Scientist: The site on this YpoC family protein mixes aromatic and other nonpolar side chains with charged ones, mostly along helices. How does a binder cover the greasy parts while giving the charges suitable partners?

The target sequence is: MQLTIREGFKISPFYESDTVEIKAEQSYGERLRSVCFYYDITKECYPWKEPEAYLPPLFSVWKEAEKELMPLFRSRKTMQVTSNMIRMTALCIDALFWMNKKELIELNDLATQTDSLALKPANIKERLMFILTKPNSYHSFTQLRMLMQEIEKCYARSKLIQRK

The starting minibinder, 81 residues long, is: GYDEEIERLRRDIAALGREERRARRAGDRAGLRQVMRDADVLFAQAERLLYQLFAIGNSRLVRRVFALVRTLDPIDERAAA

The predicted pose of the binder on its target:
Amino acid sequence: MQLTIREGFKISPFYESDTVEIKAEQSYGERLRSVCFYYDITKECYPWKEPEAYLPPLFSVWKEAEKELMPLFRSRKTMQVTSNMIRMTALCIDALFWMNKKELIELNDLATQTDSLALKPANIKERLMFILTKPNSYHSFTQLRMLMQEIEKCYARSKLIQRK
Amino acid sequence: GYDEEIERLRRDIAALGREERRARRAGDRAGLRQVMRDADVLFAQAERLLYQLFAIGNSRLVRRVFALVRTLDPIDERAAA
């Protein structure tokens, strides 16, 4: 099936075309792995309203992807990693916004948007820019691993503080 | 302080680049393996520096260190090729 990419998401390196071909049926995890910002674009559901239901499986998707990427980087086969790194960076950005219970409406000024979030890793805008400048670098992968770990810990802390 | 540490990292990366070119032209395979190990050390130094800079939230210095890491990437890649 075709997914229409509205102008706010048509930003390199994530999307450059008005439409993309996607599979008609995929699980939540399969969408996160294959389609950057799928839920932010389609609004098929609203993970930012229920982060406690959507973030733990998101972190599991990252851990599976990390396991696949690690040997490719270790063996220096970095030509094969770029698309997966871009998709996992999109997953990281979704985790940031959904942890803050905030909808990602558009990618314009993403660095400024992430830097304004209440719950975030230190220097988030510089770290995301570093990753997206050269996604196939091992050090971009190391940085993404650090960010995902920090986000998961930040989320766990936020749950304890926000208990009723 | 941090400016001196970042400048030292820049100089060490430049020196590593010169050693990589020397070893490659000489066919010195042991030298190239040493370049890879030295690059790992410099990456680790850059990473430790980044953690310190994250703790104080200094955007300018973080950008400088990330820029240096980008100059180190191709040296390591060439040595491994």

Colleague: It meets the site with its second and third helices. All the structures and binding outcomes here are computed predictions, not measurements. Each design is made from the best one so far, which we call the reference, and compared with it.

Scientist: Should I prioritize G57->R when choosing which binders to make?

Colleague: Yes, predicted binding rises, and this becomes the reference. In the loop between those helices, glycine only grazes the target's N123, and arginine grazes A122 as well. Such light contacts don't explain the gain.

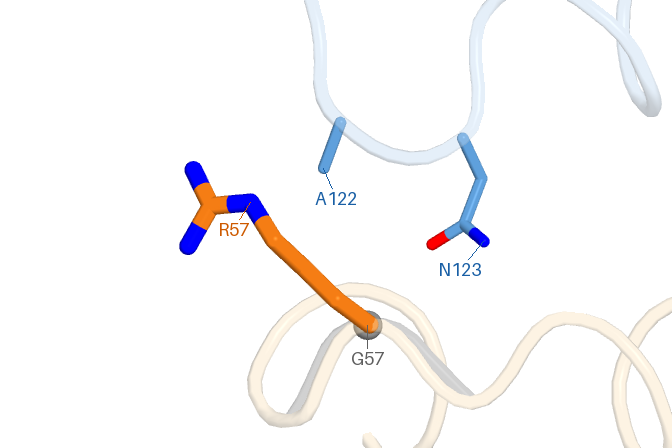
G57->R near target A122 and N123, with the old side chain gray, the new one orange and target residues blue. Dashes in these pictures mark polar contacts in a single prediction; only those that persist from model to model count as bonds in the text.

Scientist: Rank M36->K with R70->M against the reference: which binds more strongly?

Colleague: The reference, by a wide predicted margin. Its M36, on helix 2, rests against target R76. Its R70, on helix 3, lies against target F130 and K134 and hydrogen-bonds to S137, S140 and the F130 backbone. A methionine side chain cannot donate those bonds, but the variant has no reliable placement, and either edit could be responsible.

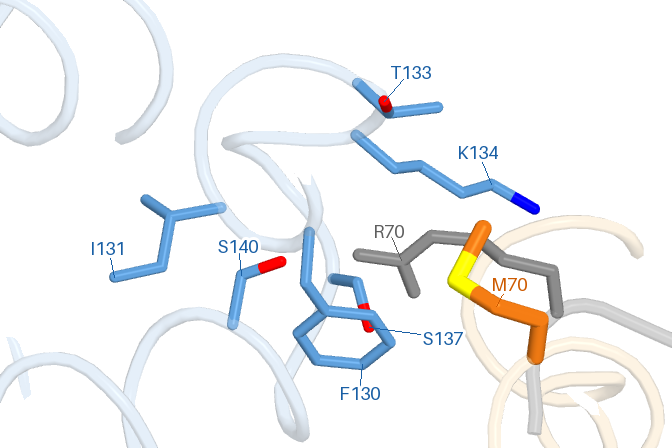
R70->M with target F130, K134, S137 and S140.

Scientist: Which direction does affinity move with F66->I and R70->E?

Colleague: Sharply downward in the prediction, with no dependable bound structure. The binder's F66, on helix 3, normally nestles among target E126, R127, F130 and Q143. Isoleucine removes that ring while glutamate reverses the charge at 70, so their effects can't be separated.

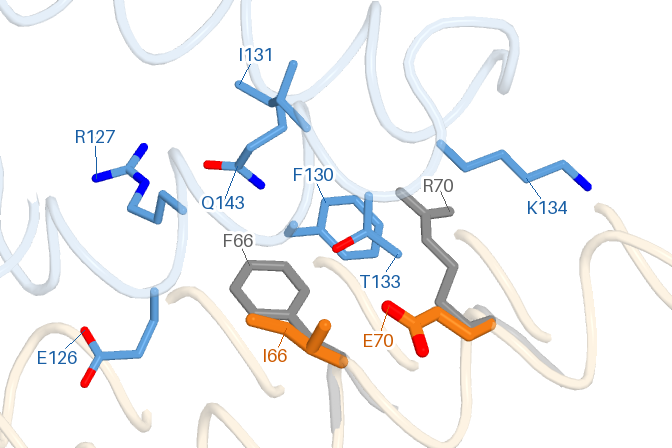
F66->I and R70->E overlaid on the earlier pose, with target E126, R127, F130, K134 and Q143.

Scientist: Is F66->M alone harmful or helpful?

Colleague: Very harmful, according to the prediction. Methionine still meets target E126, R127 and F130 but loses Q143, and a new hydrogen bond from binder S59 to target N123 doesn't compensate. A flexible chain probably fills this space less well than a flat ring.

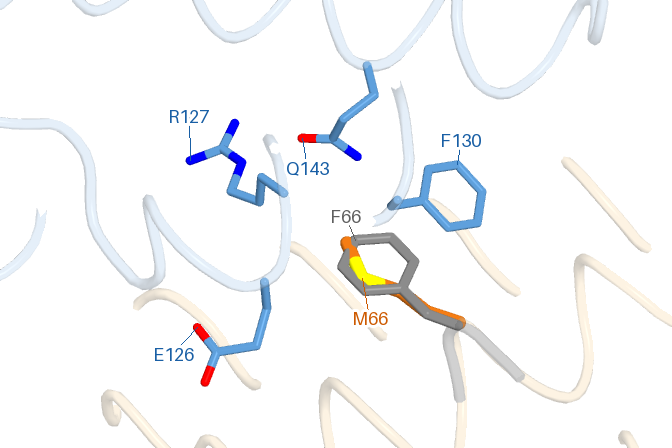
F66->M among target E126, R127, F130 and Q143.

Scientist: What's the binding outcome of E47->Y?

Colleague: No meaningful shift is predicted, so the reference stays. This helix 2 glutamate just brushes target T142, whereas tyrosine lies against T142 and H139 and hydrogen-bonds to the histidine. Elsewhere, target K134 gains a salt bridge to binder D73 but loses its packing with binder R70. New contacts need not add up to an advantage.

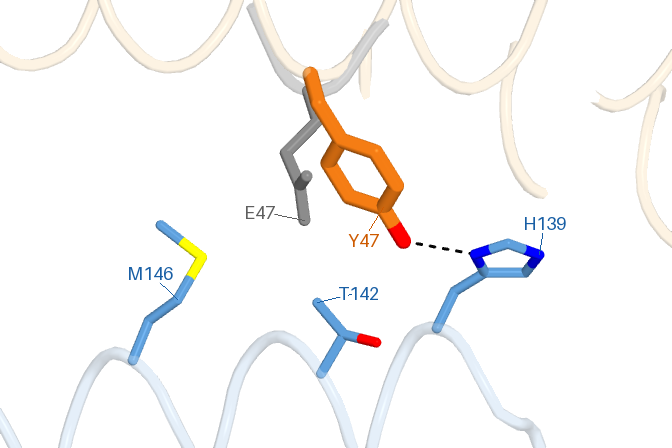
E47->Y beside target H139, T142 and M146.

Scientist: Does L53->A deserve priority?

Colleague: Not particularly; expected binding is unchanged, and the edit isn't kept. Either side chain at this helix 2 position only skims target N123, which may be why trimming it is tolerated. Binder S59 and V62 pick up contacts with N123, while binder R63 and R70 lose some packing.

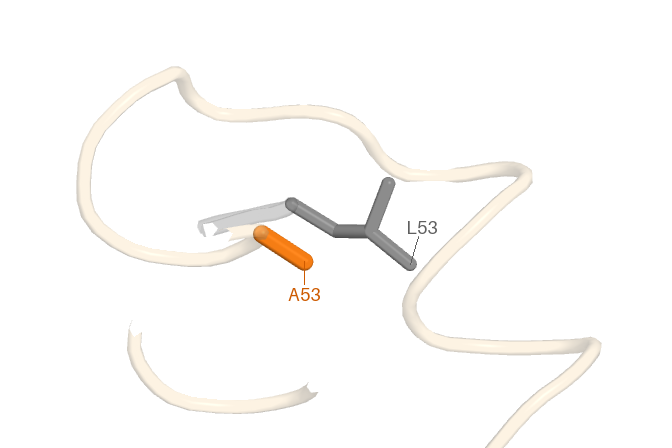
L53->A, with no target residue near enough to draw.

Scientist: How does E47->L with F54->R rank against the reference?

Colleague: The reference is predicted to bind far more strongly, and the variant can't be placed with confidence. Binder E47 has little contact to lose, but F54, also on helix 2, sits against target N123 and R127. An arginine there could repel R127, though the paired edit leaves that unproven.

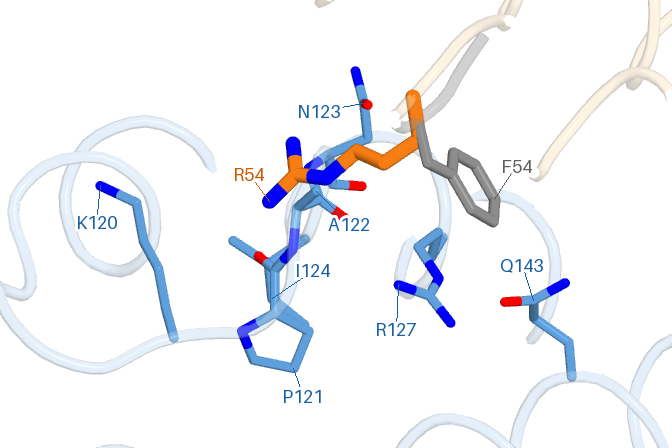
F54->R overlaid on the earlier pose, with target A122, N123, R127 and Q143.

Scientist: Which way does V62->Y move affinity?

Colleague: Steeply downward, as modelled. This helix 3 valine presses against target E126, and with tyrosine no trustworthy complex emerges. The ring may be too bulky for the space.

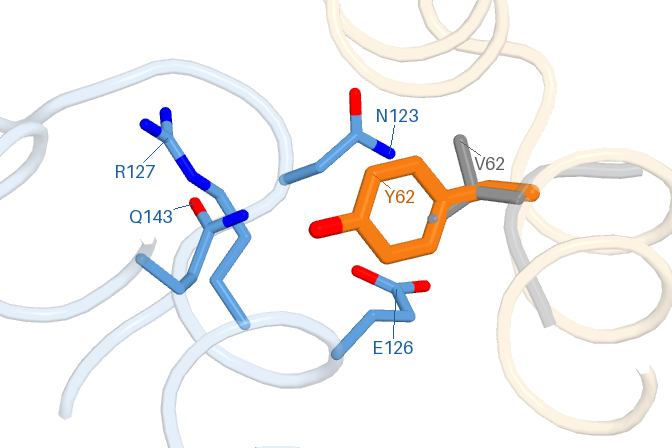
V62->Y overlaid on the earlier pose, with target N123, E126, R127 and Q143.

Scientist: Does V62->Q help or harm?

Colleague: It harms predicted binding greatly, again leaving the binder's placement uncertain. Glutamine and tyrosine are both longer and more polar than valine, so I infer that the spot against target E126 suits a compact, nonpolar side chain.

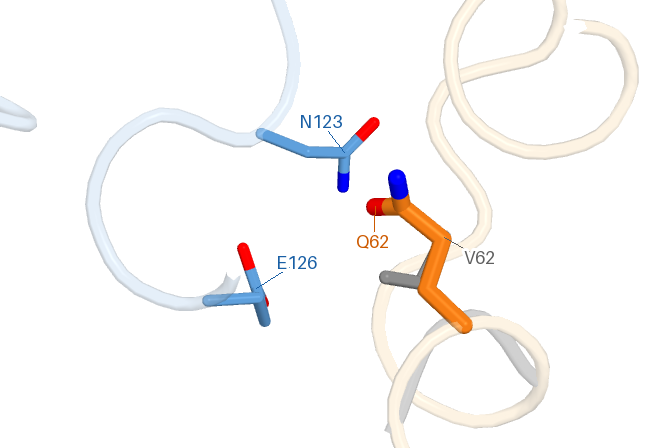
V62->Q overlaid on the earlier pose, with target N123 and E126.

Scientist: What happens to binding with E77->A?

Colleague: A predicted reduction. E77, on helix 3, forms a salt bridge with target K134, while alanine makes no lasting contact. Binder R70 also stops packing against K134, although S59 gains a hydrogen bond to target N123. The lysine seems to favor an acidic partner here.

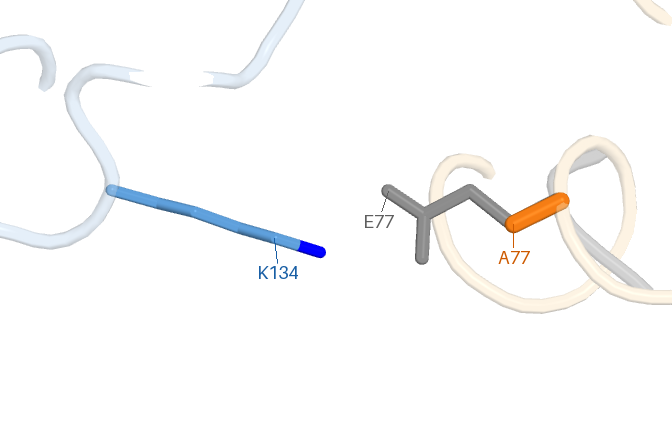
E77->A near target K134.

Scientist: Should F43->L with F54->G be high on my list to make?

Colleague: No, computed binding falls a long way. On helix 2, leucine keeps F43's contact with target H139 and adds T142, but glycine gives up F54's packing against N123 and R127. Other contacts rearrange, with binder E47 replacing Y51 against target M146. Losing the ring at 54 is a plausible cause, though this design doesn't isolate it.

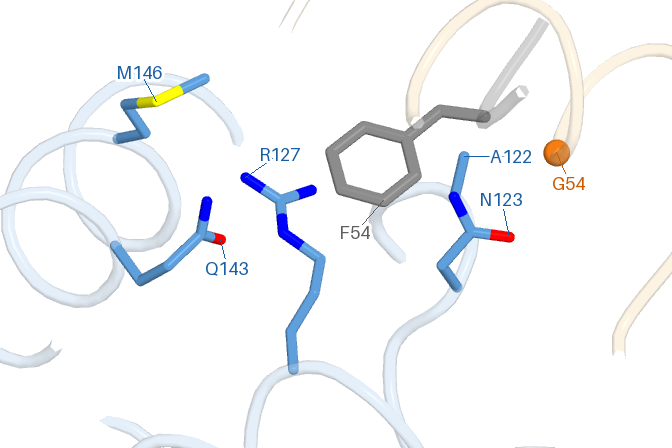
F54->G with target N123, R127, Q143 and M146.

Scientist: Which binds more strongly, E77->D or the reference?

Colleague: Neither; they look equivalent in the prediction, and E77 stays. The shorter aspartate still bridges to target K134, though binder R70 loses its packing there. Taken with the alanine result, this suggests charge matters more than length at 77.

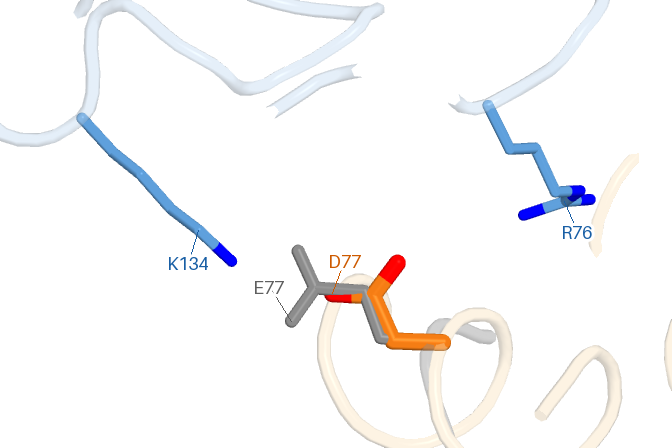
E77->D with target R76 and K134.

Scientist: Where does affinity go with L72->A and P74->D?

Colleague: Upward, as predicted, and both helix 3 edits join G57->R in the new reference. Position 72 has no persistent target contact before or after. Nor does P74, but D74 forms a salt bridge with target K134. Binder D73 now also pairs with K134 and leans on H139, while R70 loses its hydrogen bond to target S140. More negative charge around the lysine may help, as may removing a helix-distorting proline, but neither edit can take sole credit.

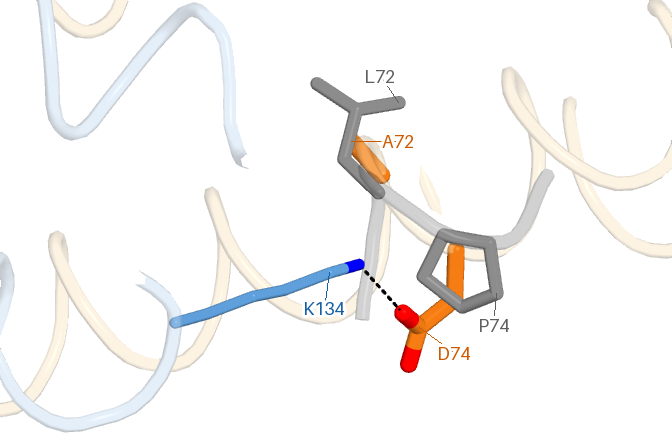
L72->A and P74->D with target K134.

Scientist: Is R57->G with V69->I helpful or harmful?

Colleague: Neither, going by the prediction, so the reference stands. Glycine in the loop gives up only a faint contact with target A122. On helix 3, isoleucine sits against target F130 and H139 just as valine does.

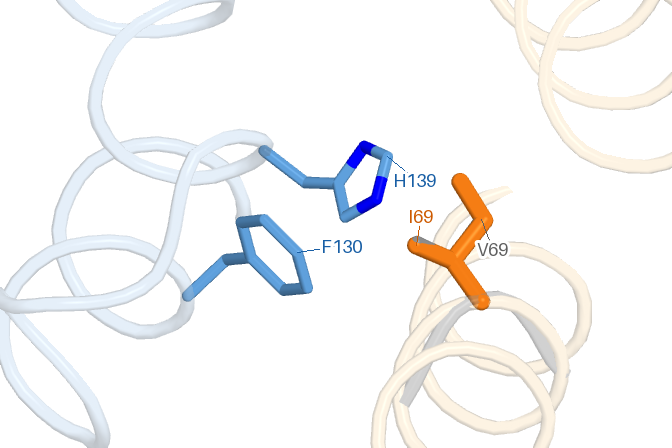
V69->I beside target F130 and H139.

Scientist: And the outcome of V69->I by itself?

Colleague: No real change in modelled binding, and V69 stays. The same target residues, F130 and H139, apparently accommodate the extra carbon. This also suggests that isoleucine isn't masking a cost of R57->G, so the arginine's earlier benefit isn't evident in this background.

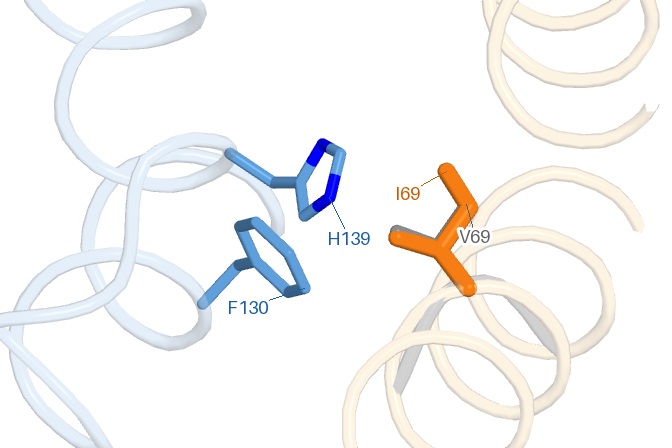
V69->I as a single edit, with target F130 and H139.

Scientist: Would you prioritize N58->L?

Colleague: No, expected binding drops sharply, and no convincing bound arrangement appears. This loop asparagine has only a glancing contact with target N123, which doesn't account for the loss. Asparagine can adopt turn conformations that leucine disfavors, so it may help shape the loop.

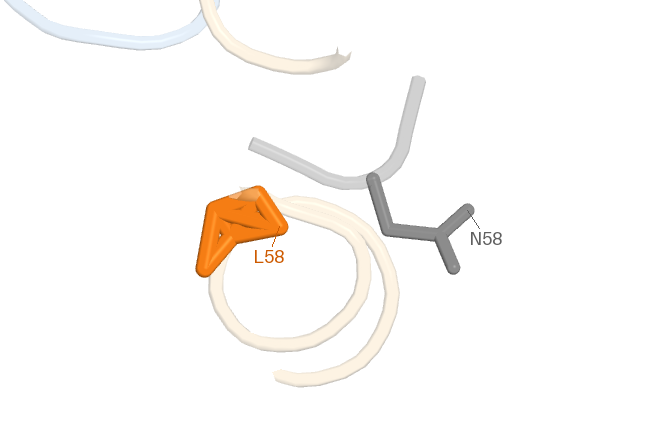
N58->L overlaid on the earlier pose, with no target residue near enough to draw.

Scientist: Rank F66->H against the reference.

Colleague: The reference is predicted to bind more strongly. Histidine keeps the packing with target E126, R127 and F130 and meets Q143 through a hydrogen bond instead, while binder S59 gains one to target N123. The setback is milder than methionine's against the earlier reference, perhaps because histidine preserves a flat ring, albeit a smaller, more polar one.

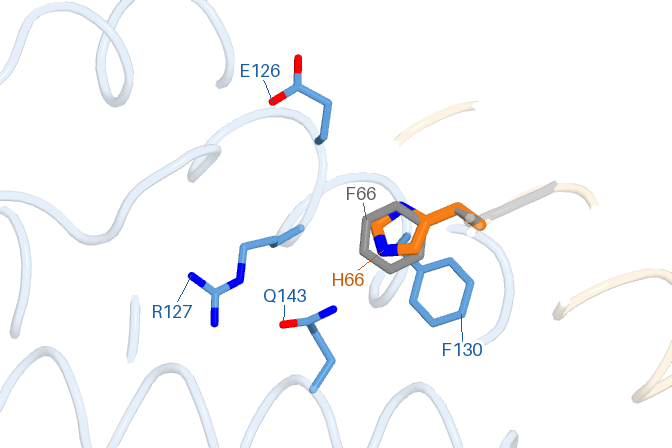
F66->H among target E126, R127, F130 and Q143.

Scientist: In which direction do F66->I and D76->Y take affinity?

Colleague: Far downward in the prediction, with no reliable structure for the complex. The binder loses both the ring at 66 and the helix 3 acid that pairs with target R76. That fits the other results at 66, but leaves the cost of D76->Y unknown.

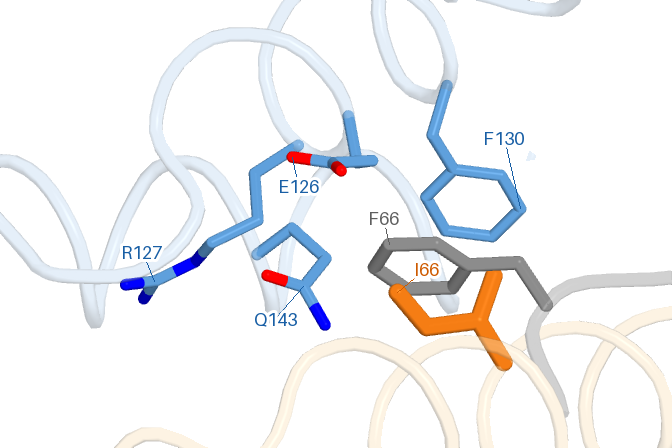
F66->I with target E126, R127, F130 and Q143.

Scientist: Which design comes out best overall?

Colleague: The one carrying G57->R, L72->A and P74->D. It is predicted to bind far better than the start, and its interface is modelled with confidence.

Its sequence is: GYDEEIERLRRDIAALGREERRARRAGDRAGLRQVMRDADVLFAQAERLLYQLFAIRNSRLVRRVFALVRTADDIDERAAA

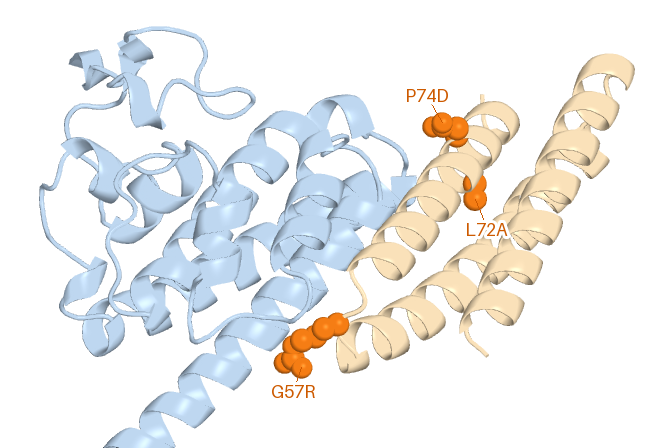
The whole final complex, with the target pale blue, the binder pale orange and side chains that differ from the start as orange spheres.

Scientist: So what does this target want from a binder?

Colleague: The predictions favor a closely fitted nonpolar center: phenylalanine at binder position 66 against target E126, R127, F130 and Q143, compact valine at 62 against E126, and valine or isoleucine at 69 against F130 and H139. Binder F43, Y51 and F54 extend the packing along helix 2, while S59 and R63 give target E126 polar partners.

Farther along helix 3, they favor acids. Binder D73, D74 and either acid at 77 gather around target K134, and binder D76 pairs with target R76. I would keep F54, R70 and D76 in the binder too, although the evidence for them comes from paired edits.

They disfavor longer, more polar side chains at 62, replacing the phenylalanine at 66, removing the charge at 77, and putting leucine in place of the loop's N58, however little that residue touches the target.